Designing an antibody against a bacterial DUF1854 domain-containing protein

Target: MNPISIEDELEVLDYKRIEFRINPFEELEVYLPDGTFHSPVVPLRSFPVTDVNRYISIIKDDRKREEVCLIEDIQHLTESSRWVLENALSKAYYKPVITRLLSIERRSGGISVWKVETNKGEITIDLRRRDSVTDYDNGHLLIADIDGNRYEIPNYYKMDEKSIKLIMSHV

Starting antibody Fv, with the heavy and light chains each numbered sequentially: VH: EVQLLESGGGLVQPGGSLRLSCAASGFTFSDYDMSWVRQAPGKGLELVSDIDLEAYLGATYYSDSVKDRFTISRDDSKNTLYLQMNSLRAEDTAVYYCTVEEGTNLDYWGQGTLVTVSS VL: DIQLTQSPSSLSASVGDRVTITCRASQSDSDDIDYLIHWYQQKPGKAPKLLIYRNSKLQSGVPSRFSGSGSGTDFTLTISSLQPEDFATYYCQHILGRPYTFGGGTKVEIK

In silico complex, binder last:
């Protein structure tokens, strides 16, 4: 076995030819230097704690989740592609987990205002009372606010009783 | 095809420590919450601890009987669930089962590993 | 914390009998939460197996002779025509709010 670390540090020869775009459905797309195109794809950080901008895996958004390329460092991309990828990463990794519901206030126009605790701190979420909550059964909820941000309740059956009561009265 | 294999049980004196492991295969481990359930000899079932999948921050729960003494953890790269048991007491004597959670449903269970805490 | 009381603790029955097992939840400190109950079967030397989830829903692969019912604090598992493979211990488990607890079990024995 020959560990060749220098060869693992490849030059960014074709990074300027990699193009990231967002389609009209707000899904990430990538054009590769070999002329291939993949849509939709999702970005995945290989080292989400220590190296947030390096080793970004670009995965087909399907059940097989095949990697279509590995971005060794986003700084090697064109500015436009870097910005698109950064925004896609920010969106993919911004999904606060709601840990407790503090209150739900009903407003006119079919708007509900949720005051919640999350792993990102206490926040207030404005959401439409209809179609803003996706119920995946077994207590898993996905919440979409009026701005399109997403919030996760992994299992509301596991929450405190006050939160359960508030959720069950709304859903 | 789902397989869960617990290991690390045995005889230990009160105050001792053990680490249980559960090797999982036949499913995408990182997609599921996992738990430990124990059963004292001739007794019923008790939920010991659970851990959420890492995408949901790996949140943990402990029953009051084991809180601050036991630590649940998971290593998704190795498809393995762990239970570190410290300050063991006679009442911790049980068969310990590894289980897969789908929501609150404990759909798959291992065969269990026996922990005996005895002087 | 919610406690579950199963009745009876044991019973003897013959193949073909209709068997009914009950699970009663203690009143919680929080009013107006309807409990949700899972039912498990455990044979000697084996791990438990989920039979019924959320009161009445039959788990995949479980025979239709098993059924669950109840609401509020009182829940029932019924085996409409007991088969030789049904001699086991049955546990209920509440699942709404932590901590989750199991009932003490009901052992179904051959008469």
């Amino acid at each position: 076995m020959n560990p060749i670390s220098i060869e693992d540090e490849l030059e960014v020869l074709d990074y300027k030819r990699i193009e990231f775009r967002i389609n009209p459905f707000e899904e990430l797309e990538v054009y590769l230097p070999d002329g291939t195109f993949h849509s939709p794809v999702v970005p995945l950080r290989s080292f989400p704690v220590t190296d947030v901008n390096r080793y970004i895996s670009i995965i087909k958004d399907d059940r097989k989740r095949e990697e279509v390329c590995l971005i060794e460092d986003i700084q090697h991309l064109t500015e436009s592609s870097r910005w698109v990828l950064e925004n896609a990463l920010s969106k993919a990794y911004y999904k606060p987990v709601i840990t407790r519901l503090l209150s739900i206030e009903r407003r006119s126009g079919g708007i509900s205002v949720w005051k919640v605790e999350t792993n990102k701190g206490e926040i207030t979420i404005d959401l439409r009372r209809r179609d803003s909550v996706t119920d995946y059964d077994n207590g898993h909820l996905l919440i979409a606010d009026i701005d399109g941000n997403r919030y996760e309740i992994p299992n509301y059956y596991k929450m405190d009783e006050k939160s359960i009561k508030l959720i069950m009265s709304h859903v | 095809e789902v397989q869960l294999l617990e290991s690390g049980g045995g005889l230990v004196q009160p105050g001792g420590s053990l680490r249980l492991s559960c090797a999982a295969s036949g499913f995408t481990f990182s997609d599921y919450d996992m738990s430990w359930v124990r059963q004292a000899p001739g007794k019923g079932l008790e939920l010991v601890s659970d851990i959420d999948l890492e995408a949901y921050l790996g949140a943990t729960y402990y029953s009051d009987s084991v809180k601050d003494r036991f630590t649940i953890s998971r290593d998704d790269s190795k498809n393995t669930l762990y239970l570190q048991m410290n300050s063991l007491r006679a009442e911790d004597t049980a068969v310990y089962y590894c289980t897969v959670e789908e929501g609150t449903n404990l759909d798959y269970w291992g065969q269990g590993t026996l922990v005996t805490v005895s002087s | 914390d919610i406690q579950l009381t199963q009745s009876p603790s044991s019973l003897s029955a013959s193949v073909g009998d209709r068997v009914t097992i009950t699970c009663r939840a203690s009143q919680s400190d929080s009013d107006d939460i309807d409990y949700l109950i899972h039912w498990y079967q455990q044979k000697p030397g084996k791990a438990p197996k989920l039979l019924i989830y959320r009161n009445s829903k039959l788990q995949s692969g479980v025979p239709s002779r098993f059924s669950g019912s109840g609401s509020g604090t009182d829940f029932t598992l019924t085996i409409s025509s007991l088969q030789p493979e049904d001699f086991a211990t049955y546990y209920c488990q509440h699942i709404l709010g932590r901590p989750y607890t199991f009932g003490g079990g009901t052992k179904v024995e051959i008469k």

Every structure and outcome here is computed, and no binding has been measured.

1. What happens with light S30N+Y100E? Light S30 grazes target E161, and light Y100 rests against target K158. The pair comes out behind the starting design, our first reference, in the prediction. The variant cannot be placed reliably. Glutamate might seem a natural partner for lysine, but heavy D33, D50, D52 and E101 already form salt bridges with K158, so another acid may add repulsion while giving up a useful ring.

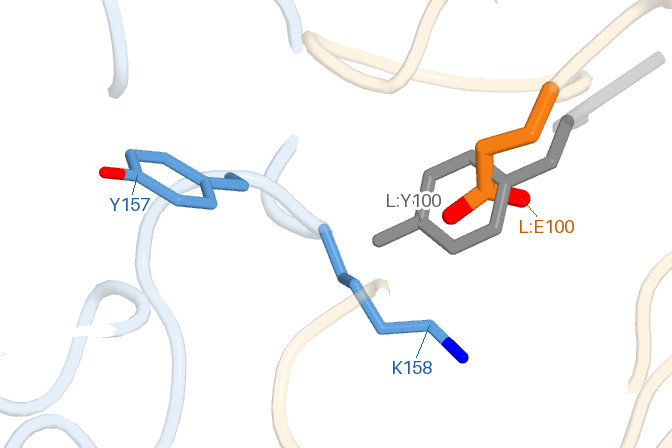
Light Y100E near target Y157 and K158, with the old side chain gray, the new one orange and target residues blue. The close-ups each come from a single predicted structure, whose polar contacts are dashed; the text counts only contacts that most of the models share.

2. How does heavy Y56T + light G97I fare? Heavy Y56 hydrogen-bonds to target H140 and E152 and lies against E152 and P154, while light G97 makes a backbone hydrogen bond with target Y157. The change is computed to be unfavorable, and the binding geometry becomes uncertain. Threonine probably lacks tyrosine's reach, and isoleucine, which branches close to the backbone, may strain the light-chain loop.

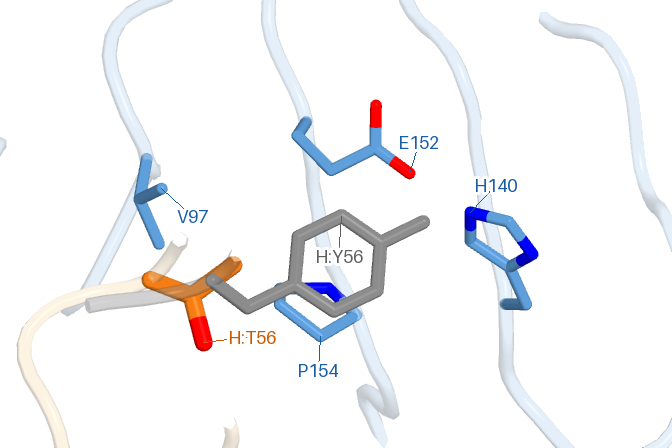
Heavy Y56T, overlaid on the reference pose, with target V97, H140, E152 and P154.

3. What about heavy D52Q+Y56P? Heavy D52 forms a salt bridge with target K158, and heavy Y56 contacts target H140, E152 and P154. These substitutions are predicted to be harmful, and no dependable pose emerges. Glutamine removes a charge, while proline removes the aromatic ring and constrains the backbone. Either could be responsible.

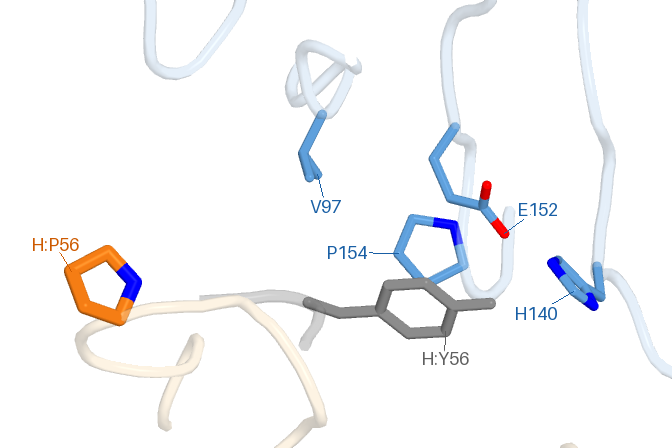
Heavy Y56P, superimposed on the reference pose, beside target V97, H140, E152 and P154.

4. Where does light G97K+R98V lead? Light G97 bonds to the backbone of target Y157, and light R98 leans on target K158 despite their like charges. The variant falls behind in the prediction, with its position on the target unresolved. Any relief from removing arginine's charge may be outweighed by its lost packing, or by the new positive charge next door.

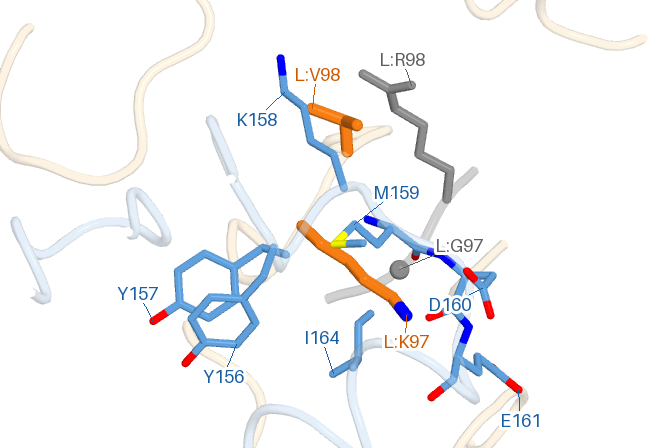
Light G97K+R98V, overlaid on the reference pose, with target Y156 through E161 and I164.

5. What is the effect of heavy T104I + light L96Y? Both original residues touch target Y157, and light L96 also meets target I164. The combination is computed to be unfavorable. There is no trustworthy structure to inspect, but both replacements are larger and may crowd Y157.

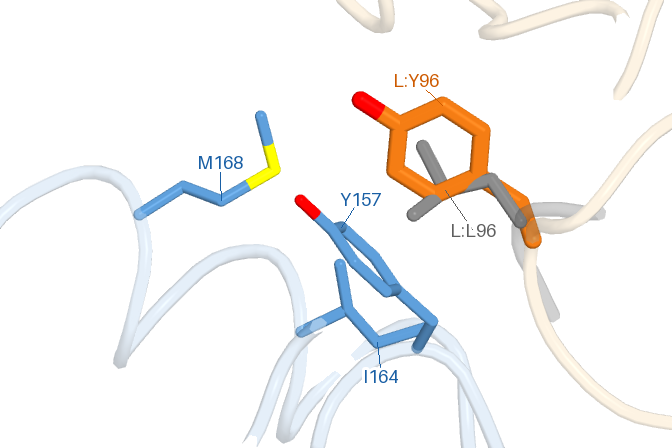
Light L96Y, superimposed on the reference pose, near target Y157, I164 and M168.

6. Does heavy A55K + light D34L make a difference? Neither original residue has a consistent contact with the target. The pair comes out ahead in the prediction and becomes the reference. Light L34 now lies against target K165, and light D32 gains a salt bridge to that lysine, while heavy K55 still has no regular partner. Leucine plausibly suits the hydrocarbon stem of K165, although the two substitutions were not tested separately.

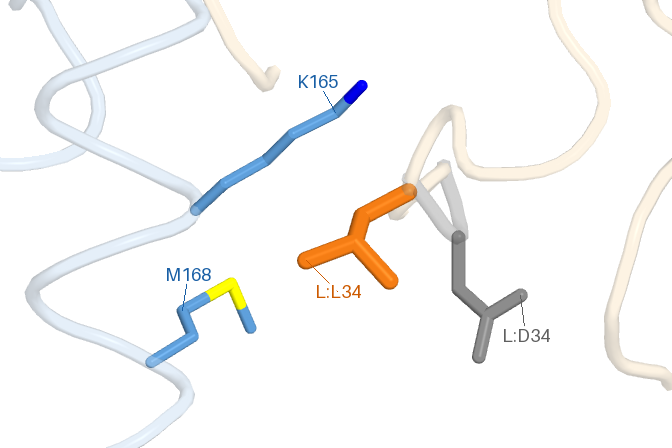
Light D34L beside target K165 and M168.

7. What follows from heavy G103Y + light G97F? Both glycines make hydrogen bonds through the backbone, heavy G103 to target N155 and light G97 to target Y157. The result is predicted to be harmful. With no reliable pose, the contacts offer no explanation, and this pairing cannot tell us how either ring would do without the other.

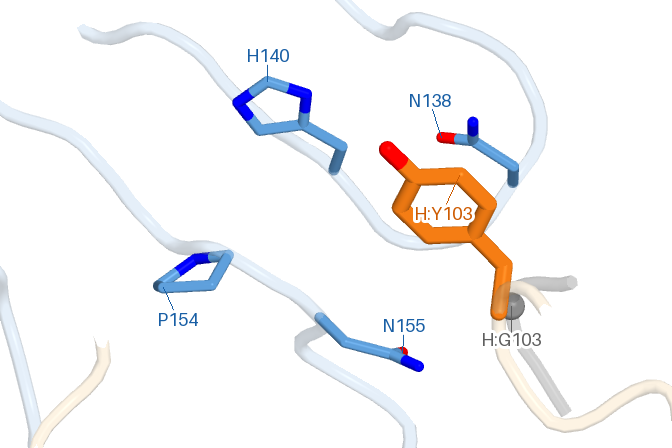
Heavy G103Y with target N138, H140, P154 and N155.

8. How does light I95L+Y100F compare? Light I95 only brushes target Y157, and light Y100 sits against target K158. The change is computed to be favorable, so both substitutions join the reference. Light L95 now nestles against Y157 and K158, and light F100 keeps its contact with K158, although the salt bridge from light D32 to target K165 disappears. Moving the side-chain branch outward may let leucine fit more closely, and position 100 seems to need the ring more than the hydroxyl.

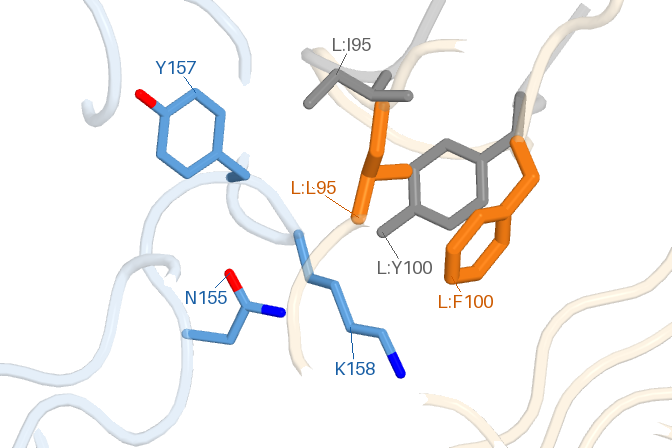
Light I95L+Y100F around target N155, Y157 and K158.

9. What does heavy E101S+E102L do? Heavy E101 forms a salt bridge with target K158, whereas heavy E102 only skims target N138. The variant comes out far behind in the prediction and cannot be positioned with confidence. Losing the salt bridge is the likeliest cause, though leucine at 102 may contribute.

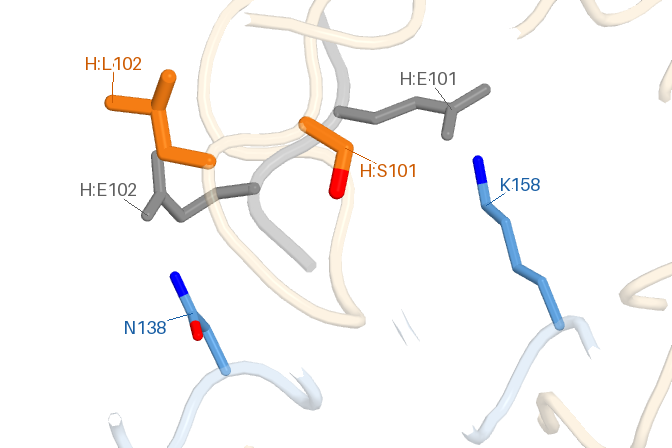
Heavy E101S+E102L near target N138 and K158.

10. And heavy E102Q + light D32M? Heavy E102 has marginal contact with target N138, as does light D32 with target M168 and S169. The pair is predicted to be harmless, with no clear gain, and the reference stays. Heavy Q102 still grazes N138, and light M32 grazes M168. Neither charge appears essential, which supports heavy E101 as the more important loss in step 9.

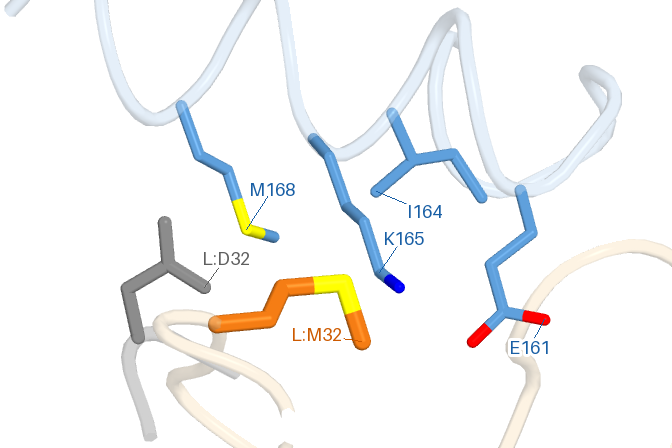
Light D32M, with the reference overlaid on the new pose, near target E161, I164, K165 and M168.

11. What comes of light G97F+P99L? Light G97 has its backbone bond with target Y157, and light P99 has no lasting target contact. This variant comes out ahead in the prediction and is the new reference. Light F97 keeps the bond and lays its ring against target E161 and I164, while light R98 gains a backbone bond with Y157. Light L99 still has no steady partner, and contacts are lost between light I33 and target K165 and between light L96 and target I164. G97F was also part of step 7, so context seems to matter: removing the proline, or the substitutions from step 8, may help the loop accommodate the ring.

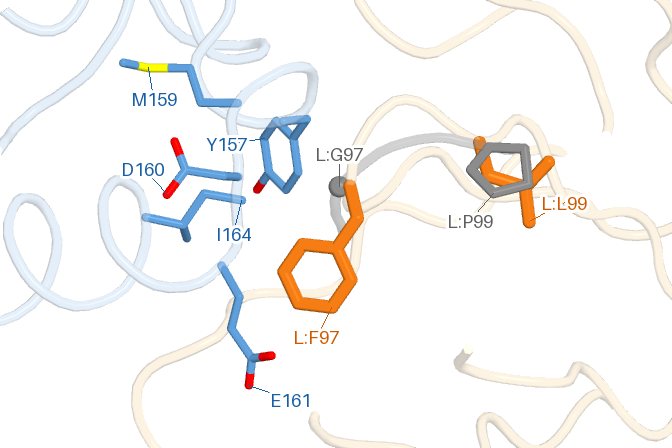
Light G97F+P99L with target Y157, M159, D160, E161 and I164.

12. How does heavy D33E+Y56S turn out? Heavy D33 forms a salt bridge with target K158, and heavy Y56 now covers target V97, E152 and P154, hydrogen-bonding to E152. The pair is computed to be strongly unfavorable, leaving the pose undetermined. Glutamate keeps the charge but may be too long, and serine cannot cover the same surface. As in steps 2 and 3, losing Y56 accompanies a setback, though always alongside another substitution.

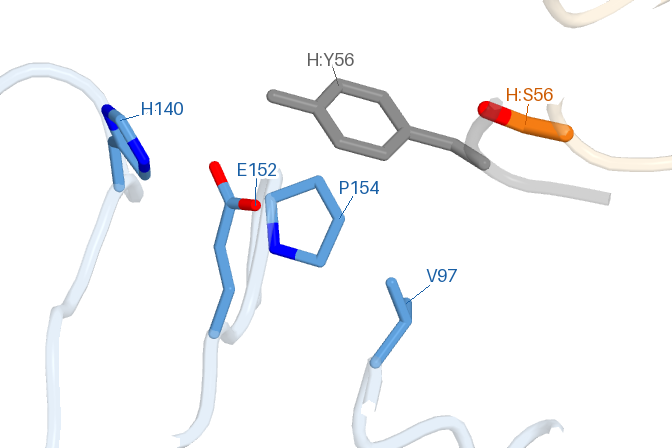
Heavy Y56S, overlaid on the reference pose, with target V97, H140, E152 and P154.

13. What changes with light L34M+L95F? In the current reference, light L34 makes a backbone hydrogen bond to target Y157, and light L95 touches target Y157 and K158. The substitutions are predicted to be harmful. Light M34 loses the bond and only brushes Y157 and target M168. Light F95 keeps leucine's partners, but light F100 loses touch with K158, suggesting that the larger side chain at 95 displaces its neighbor.

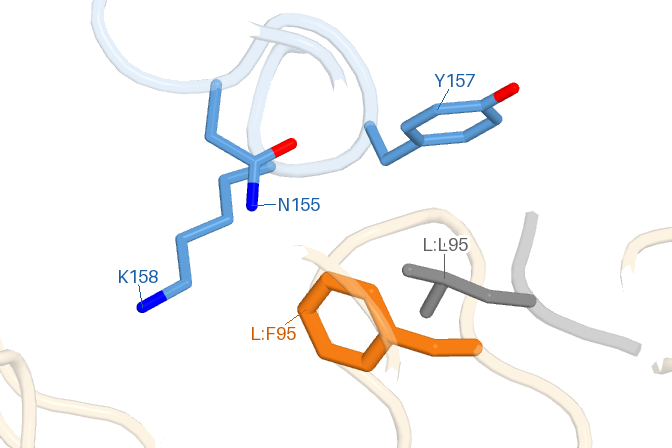
Light L95F beside target N155, Y157 and K158.

14. What is the result of heavy G103Y + light D32N? Heavy G103 bonds through its backbone to target N155, and light D32 grazes target M168. The pair is computed to be favorable and becomes the reference. Heavy Y103 keeps the backbone bond, settles against target N138 and H140, and hydrogen-bonds to H140. Light N32 remains peripheral, while light I33 gains contact with target I164 and light L36 with N138. Tyrosine probably contributes most, since its ring and hydroxyl suit these polar side chains, but it was not tested alone. Both rings from step 7 are now present, so the intervening substitutions or light N32 apparently change how well they fit.

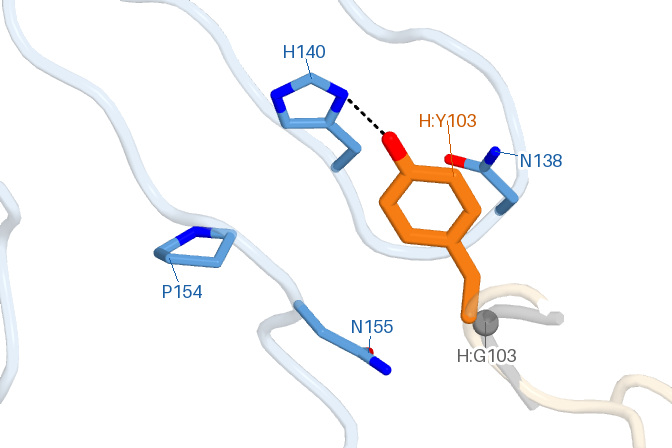
Heavy G103Y among target N138, H140, P154 and N155.

The best design overall comes from step 14 and carries heavy A55K+G103Y and light D32N+D34L+I95L+G97F+P99L+Y100F. It comes out far ahead of the start in the prediction, with moderate confidence in the modelled interface.

Final sequences: VH: EVQLLESGGGLVQPGGSLRLSCAASGFTFSDYDMSWVRQAPGKGLELVSDIDLEKYLGATYYSDSVKDRFTISRDDSKNTLYLQMNSLRAEDTAVYYCTVEEYTNLDYWGQGTLVTVSS VL: DIQLTQSPSSLSASVGDRVTITCRASQSDSDNILYLIHWYQQKPGKAPKLLIYRNSKLQSGVPSRFSGSGSGTDFTLTISSLQPEDFATYYCQHLLFRLFTFGGGTKVEIK

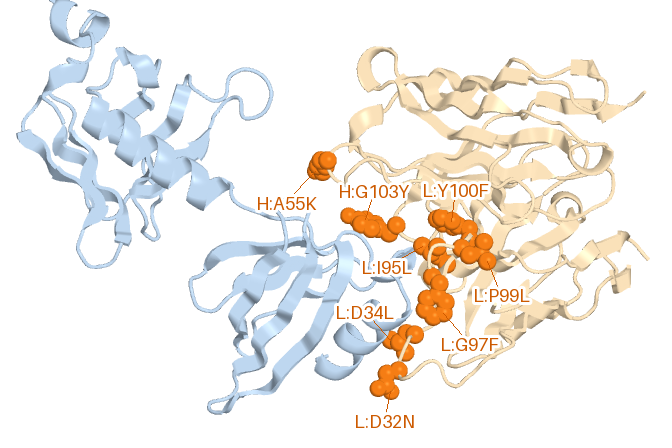
The final complex, with the target pale blue, the binder pale orange and side chains that differ from the start as orange spheres.

What does this target want from a binder? The predictions favor an interface centered on target K158 and Y157. K158 takes salt bridges from the acidic heavy D33, D50, D52 and E101, with nonpolar contact from light L95 and F100. Y157 is met by medium-sized side chains at heavy T104 and light L36, L95 and L96, and by backbone hydrogen bonds from light L34, F97 and R98. Around this center, the predictions favor aromatic rings: heavy Y56 on target V97, E152 and P154, heavy Y103 on target N138 and H140, and light F97 on target E161 and I164. The last two appear to depend on the surrounding sequence.

Because every substitution was tested in a pair, the cautions are provisional. The predictions argue against removing or lengthening the acids around target K158, adding an acid at light 100, replacing heavy Y56 with a small residue, or putting rings at light 95 and 96. Heavy 102 and light 32, at the edge of the interface, appear more tolerant of change.